Varying a helical minibinder against a Methanomicrobium flavodoxin family protein

The target is a flavodoxin family protein from Methanomicrobium, or possibly one domain of it: MKVLGISFSPRNGNSQALVEHVLKGAKDAGAETELVRFCDLQVKNCKGCGFCKAPGNGTCSIKDEMQDLYKKIDSADAIVLGAPVYFGRMNAPAYTFIDRLYAMLNPDFSLRISGGKKLAVAVTCGGGPVEDMEKINGYLTTIGGFFGWTGKGLVCERNLMEKDAVLKCADKLKEAEKLGKTLTE

The starting design is a 64-residue minibinder: QSRLEQLRSQRAAFFKRMARIYANLKKQQGGSLDPESERTYMDVFMARARWLQEQIEAEEAKLQ

Modelled complex:
Amino acid sequence: MKVLGISFSPRNGNSQALVEHVLKGAKDAGAETELVRFCDLQVKNCKGCGFCKAPGNGTCSIKDEMQDLYKKIDSADAIVLGAPVYFGRMNAPAYTFIDRLYAMLNPDFSLRISGGKKLAVAVTCGGGPVEDMEKINGYLTTIGGFFGWTGKGLVCERNLMEKDAVLKCADKLKEAEKLGKTLTE
Amino acid sequence: QSRLEQLRSQRAAFFKRMARIYANLKKQQGGSLDPESERTYMDVFMARARWLQEQIEAEEAKLQ
């Protein structure tokens, strides 16, 4: 079993720490794990060109590091998405990723990547309400549904004003690890 | 197979797949979707459905 964590944080910050602990929980339960730092990849925004929906085209027209990421997603049995929350929403890199996933749907919305994956969400914010992060989980779970993914839960924490603040929240880190174990079941 | 036939087949497959996706999302939430999840699903569904219908109508007009 393979679990792929995708961190949208530009830094090794709180949301990435949650992703890492979800992956740790999965690894401790016997899974193979990999962390991808999305901001380290050269990935351009979707151009809206329609290439992926034209006859005979099987992927996005943009030949960047998203192409390798599609392969990693395809081979994974579970996905962990983690992002910081700004203004009640995820940061911009998370939406670049979501927009570029559109290319993995055929014109009739059949799949170009394997379905049946499990999804976990890990998000953090400085001062926003928990409701914002719950809405993000609902959004990502719904988007994942187009790819045959099943949402397995959310780990989130608020009031994280310093880069490493979540590392002091032992109960939250254990919650993340428990969520990771759930992905293997 | 003509472009019109391809578009109609694509629409039929899309509707069937979207119905399955909707049923699965409801099952995950205990039988119904919360309003935000339903809005997200419907926005995606309606945007693609409208685009497909416009393409079909444009091809039908060529047969007049």

The binder's first two helices meet a target loop spanning Pro107 to Ser110, a helical surface from Lys135 to Phe146, and a second loop at Thr150 and Gly151. Every structure and binding outcome here comes from computation, not experiment. Each mutant is built on, and compared with, the best design so far.

What happens on changing leucine 25 to valine and glutamate 36 to arginine?

Result: a large predicted loss, with no reliable bound arrangement. Leu25, on the first helix, originally touches target Thr142, and Glu36, on the second, meets target Lys135. Arginine may repel that lysine, but the mutations cannot be judged separately.

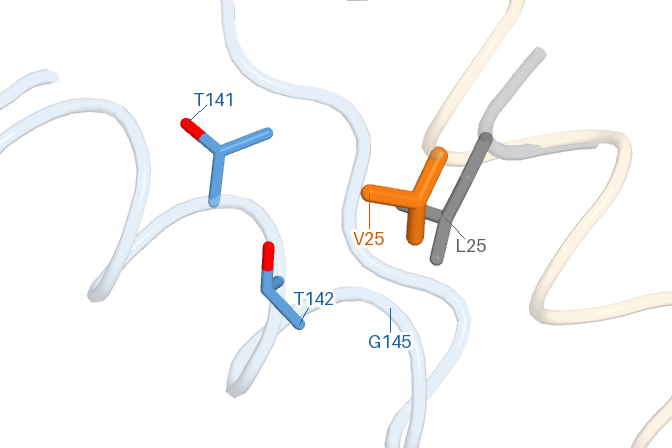
Leucine 25 to valine, with the old side chain gray, the new one orange, and target Thr141, Thr142 and Gly145 blue. Only one of the repeated predictions is pictured each time, with dashes for its possible hydrogen bonds; the text goes by what most predictions agree on, which may be fewer bonds.

What about isoleucine 21 to valine, in the first helix?

Result: predicted affinity increases, and Val21 is carried forward. Both side chains rest against target Phe146, so the contacts do not explain the gain.

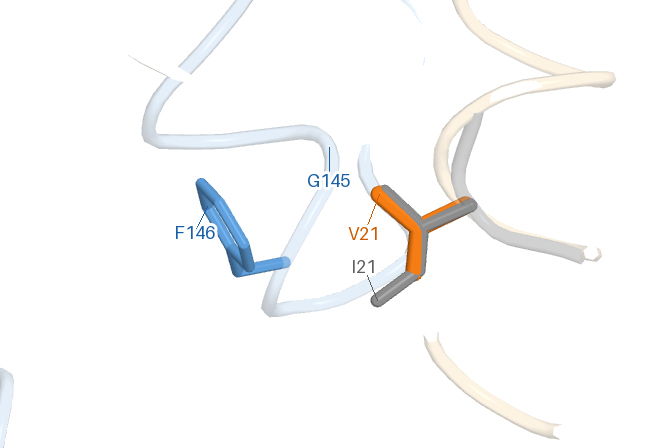
Isoleucine 21 to valine, near target Gly145 and Phe146.

How do glutamine 28 to phenylalanine and glutamate 36 to glutamine fare?

Result: the modelled interaction gets much weaker. Phe28 still touches target Thr150 but cannot make glutamine's hydrogen bond to the Gly151 backbone. Gln36 meets target Lys135 without a complementary charge, and binder Gln10 loses its loop contacts.

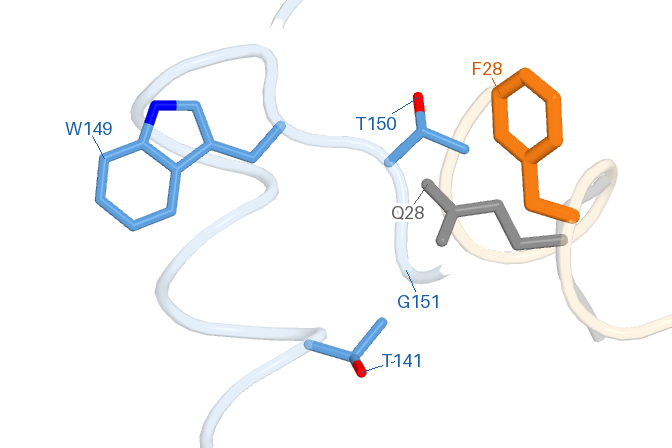
Glutamine 28 to phenylalanine, beside target Thr150 and Gly151.

What follows from tyrosine 41 to methionine and arginine 48 to valine, both in the second helix?

Result: the modelled interface deteriorates sharply. Met41 keeps target Phe146 and adds Thr142. Val48 retains only target Phe109, giving up Lys53 and a hydrogen bond to the Pro107 backbone, which may be the costlier change.

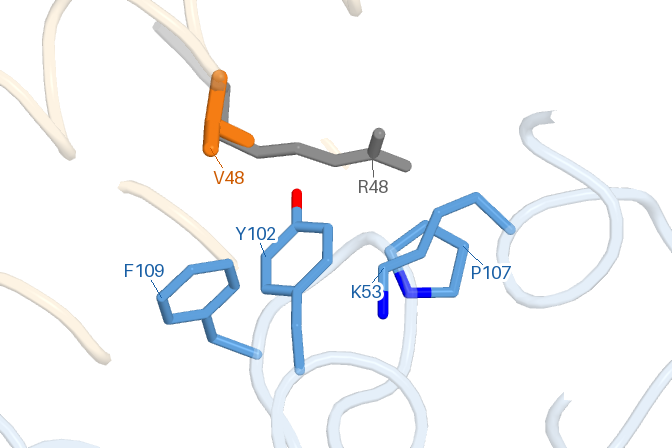
Arginine 48 to valine, with target Lys53, Pro107 and Phe109.

What does phenylalanine 14 to lysine do in the first helix?

Result: predicted affinity decreases greatly. The ring lies against target Asp108 and Phe109, whereas lysine keeps only Asp108. Binder Gln10 also leaves the loop, and Arg48 loses its hydrogen bond. A positive charge near the aspartate apparently cannot replace aromatic packing.

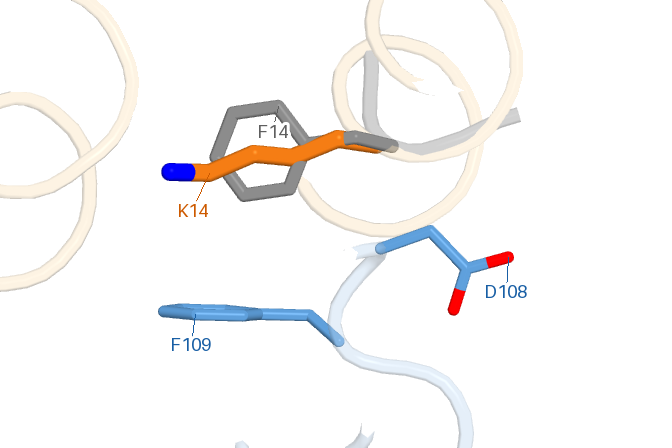
Phenylalanine 14 to lysine, beside target Asp108 and Phe109.

And phenylalanine 14 to glycine with glutamine 28 to valine?

Result: a large predicted loss, and the binder cannot be placed with confidence. The mutations remove a ring facing one target loop and a hydrogen-bonding amide facing the other. Glycine may also loosen the helix.

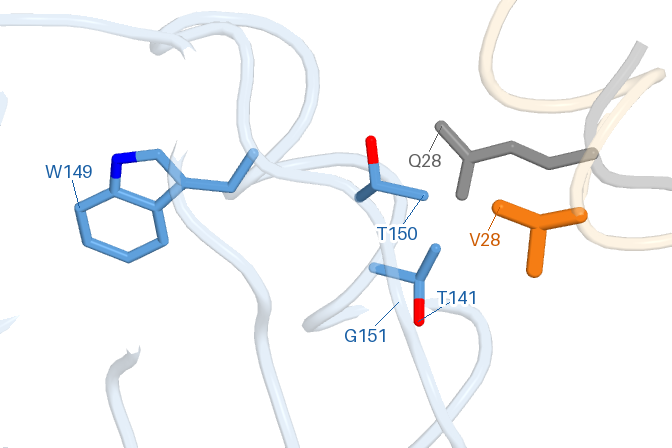
Glutamine 28 to valine, near target Thr150 and Gly151.

How does glutamine 28 to lysine fare alone?

Result: it is predicted to weaken binding greatly. Lysine stays against target Thr150 and hydrogen-bonds to it, but the bond to the Gly151 backbone disappears. Either that exchange or the added charge may be responsible.

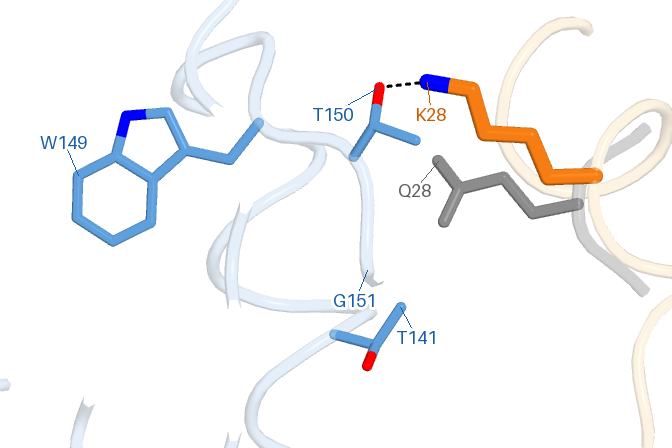
Glutamine 28 to lysine, with target Thr150 and Gly151.

What comes of leucine 25 to serine and tyrosine 41 to phenylalanine?

Result: the modelled interaction gets weaker. Phe41 meets target Phe146 just as tyrosine does, while the small, polar Ser25 no longer holds target Thr142. That lost packing is a plausible cause, though the missing tyrosine hydroxyl could matter too.

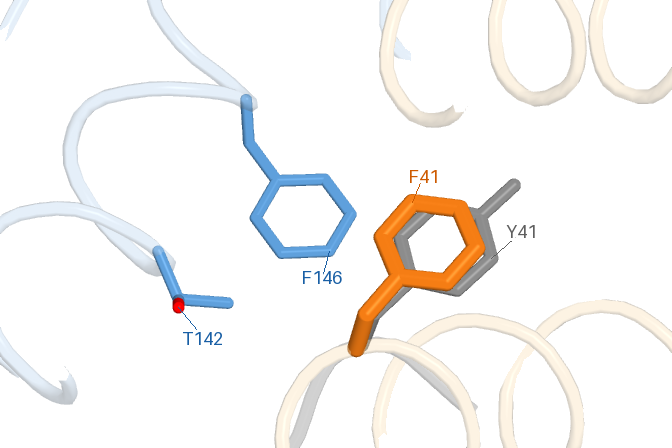
Tyrosine 41 to phenylalanine, near target Thr142 and Phe146.

What about glutamine 10 to leucine, early in the first helix?

Result: predicted affinity is essentially unchanged, so Gln10 stays. Leucine covers the same target residues, Pro107 and Asp108. Elsewhere, binder Gln28 gains a hydrogen bond to the target's Trp149 backbone, while Arg17 loses target Ser110.

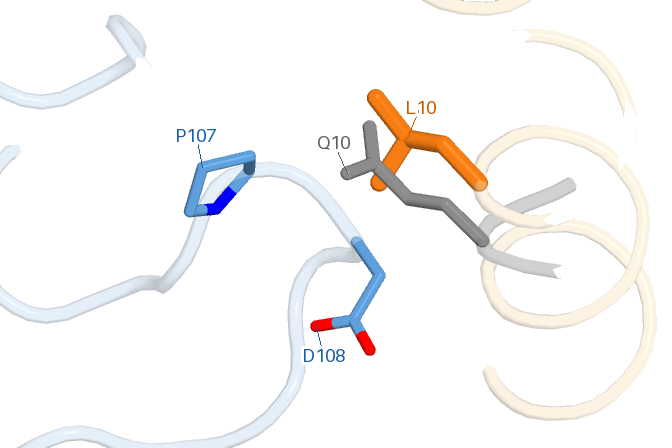
Glutamine 10 to leucine, beside target Pro107 and Asp108.

What do glutamine 10 to threonine and serine 37 to aspartate do together?

Result: the modelled interface improves, and both are kept. Thr10 preserves the contacts with target Pro107 and Asp108. On the second helix, Asp37 trades serine's hydrogen bond to target Thr142 for contact with Gly138. Neither change clearly accounts for the gain.

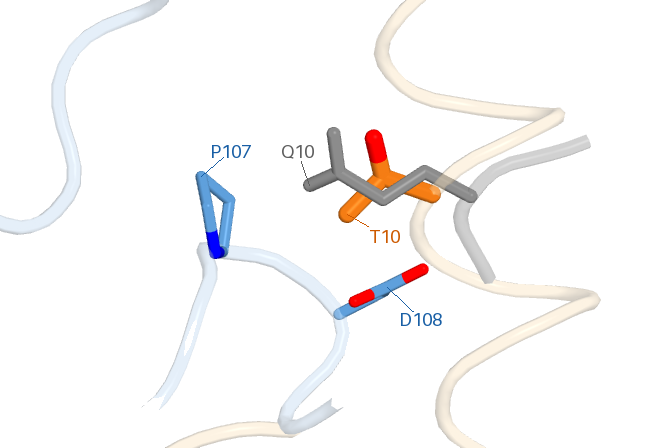
Glutamine 10 to threonine, beside target Pro107 and Asp108.

How about phenylalanine 14 to valine with arginine 48 to isoleucine?

Result: predicted affinity decreases steeply. Val14 loses target Phe109, and Ile48 loses target Lys53 and Pro107, including the hydrogen bond. These shorter side chains seem to cover the loop poorly, despite a new bond from binder Arg17 to the target's Asp108 backbone.

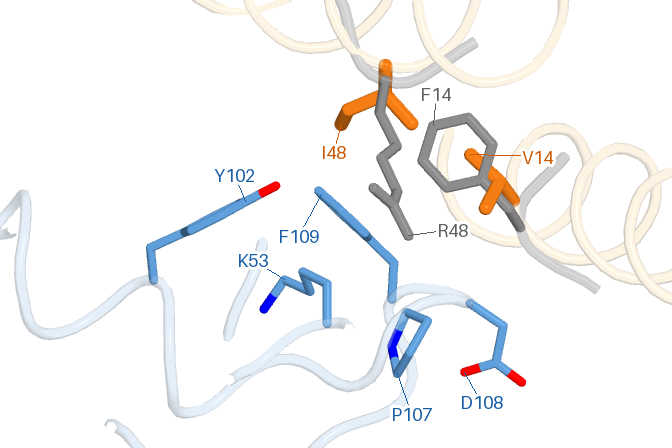
Arginine 48 to isoleucine and phenylalanine 14 to valine, with target Lys53, Pro107, Asp108 and Phe109.

What is the effect of glutamine 53 to alanine?

Result: the modelled interaction holds steady, and the mutation is not kept. Neither side chain at this second-helix position makes lasting contact with the target.

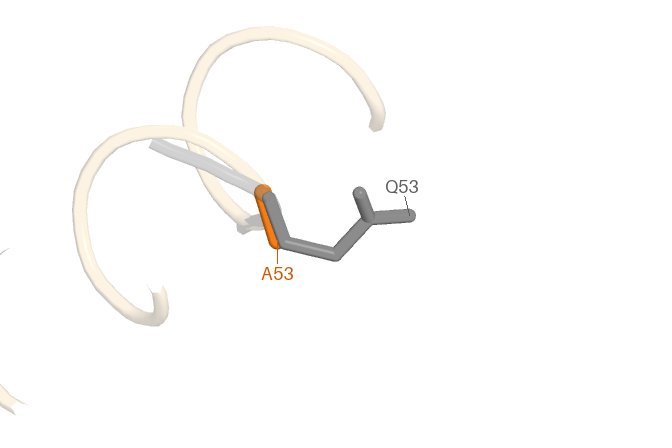
Glutamine 53 to alanine, with no target residue close enough to show.

What happens with arginine 17 to methionine, in the first helix?

Result: a large predicted loss. Both side chains touch target Phe109 and Ser110, although binder Arg48 now loses its packing against target Pro107. Removing a positive charge near target Asp108 may explain more than the contacts do.

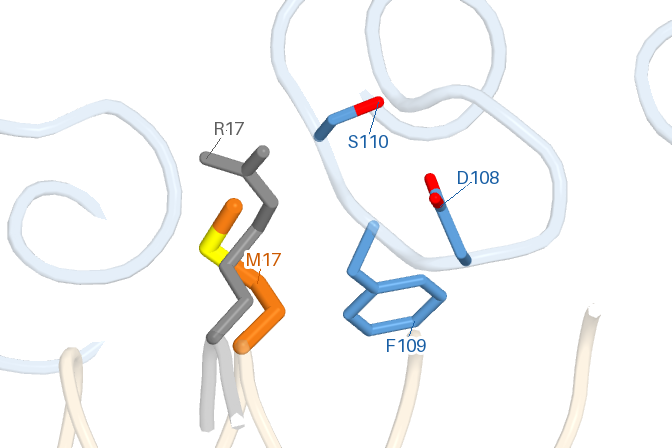
Arginine 17 to methionine, with target Asp108, Phe109 and Ser110.

And aspartate 37 to methionine?

Result: predicted affinity stays about level, so Asp37 remains. Methionine keeps target Gly138 and adds Thr141, while binder Leu25 gains target Thr141 and Gly145. Extra contact at this spot brings no apparent benefit.

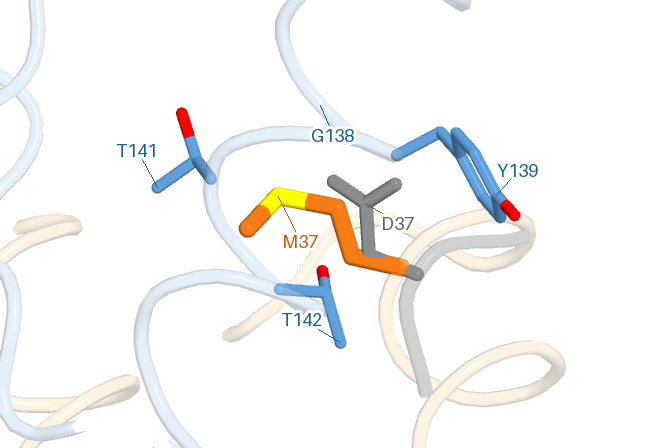
Aspartate 37 to methionine, near target Gly138 and Thr141.

What does threonine 10 to tyrosine do?

Result: it is predicted to weaken binding. Tyrosine retains target Pro107 and Asp108 and also reaches Pro55. Since glutamine, leucine and threonine are all tolerated here, the ring may simply be too bulky.

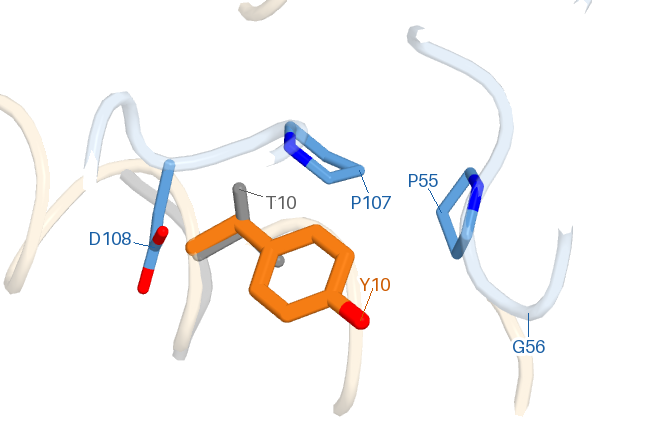
Threonine 10 to tyrosine, with target Pro55, Pro107 and Asp108.

How do phenylalanine 45 to methionine and arginine 48 to glutamine fare?

Result: the modelled interaction gets stronger, and both join the best design so far. Gln48 keeps target Phe109 and the Pro107 backbone bond, and adds packing and a hydrogen bond with Tyr102. Met45 grazes target Phe146, where Phe45 has no lasting contact. Binder Arg3 picks up target Pro55 and Trp51 takes over target Lys53, although Gln28 loses its backbone bond. An amide with two partners could explain the gain, but neither mutation is tested alone.

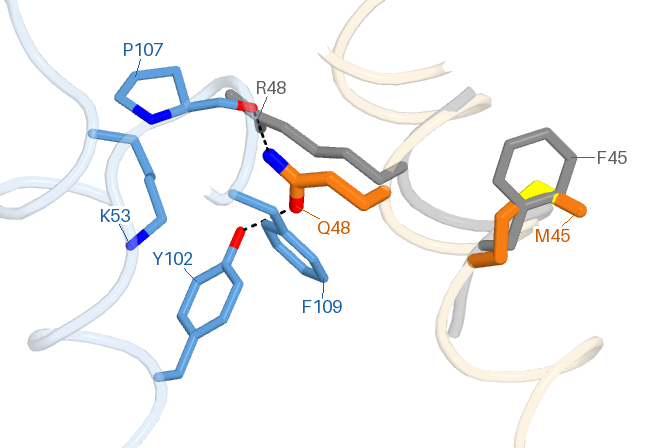
Arginine 48 to glutamine and phenylalanine 45 to methionine, with target Tyr102, Pro107 and Phe109.

What comes of glutamine 48 to leucine and leucine 52 to valine?

Result: the modelled interface deteriorates greatly. Leu48 lies against target Phe109 and Phe146 but can form neither of glutamine's hydrogen bonds. Binder position 52 shifts from brushing target Pro107 to touching Phe109. Added hydrophobic contact seems a poor substitute for the polar links.

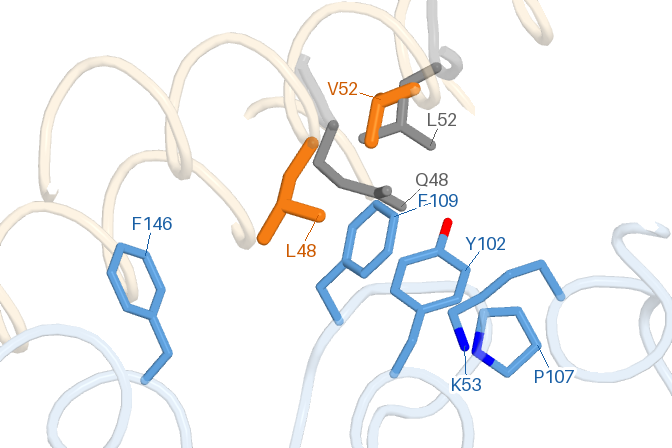
Glutamine 48 to leucine and leucine 52 to valine, with target Tyr102, Pro107, Phe109 and Phe146.

The best design overall carries Thr10, Val21, Asp37, Met45 and Gln48, with a confidently modelled interface and a large predicted gain over the start: QSRLEQLRSTRAAFFKRMARVYANLKKQQGGSLDPEDERTYMDVMMAQARWLQEQIEAEEAKLQ

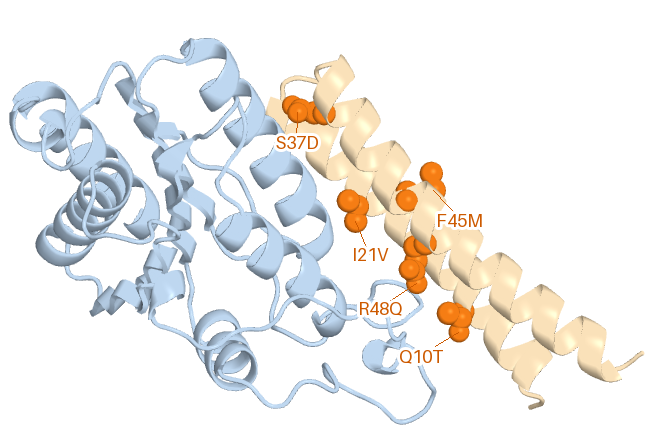
The final complex, with the target pale blue, the binder pale orange, and side chains that differ from the start as orange spheres.

The predictions favor a binder that covers target Phe109 and Phe146 with hydrophobic side chains: an aromatic Phe14, supported by Met18, Val21, Tyr41 and Val44. Nearby, binder Leu25 and Thr40 rest on target Thr142. Around this core they favor specific polar residues: Arg17, which forms a salt bridge with target Asp108 in the final model, Gln48 linking target Tyr102 and the Pro107 backbone, Gln28 beside target Thr150, and Glu36 opposite target Lys135. Binder positions 10 and 37 are more forgiving.

The models argue against lysine at binder position 14 or 28, methionine at 17 and tyrosine at 10. They also disfavor shrinking Leu25, removing the negative charge at 36 and placing an aliphatic side chain at 48, though those warnings rest only on paired mutations.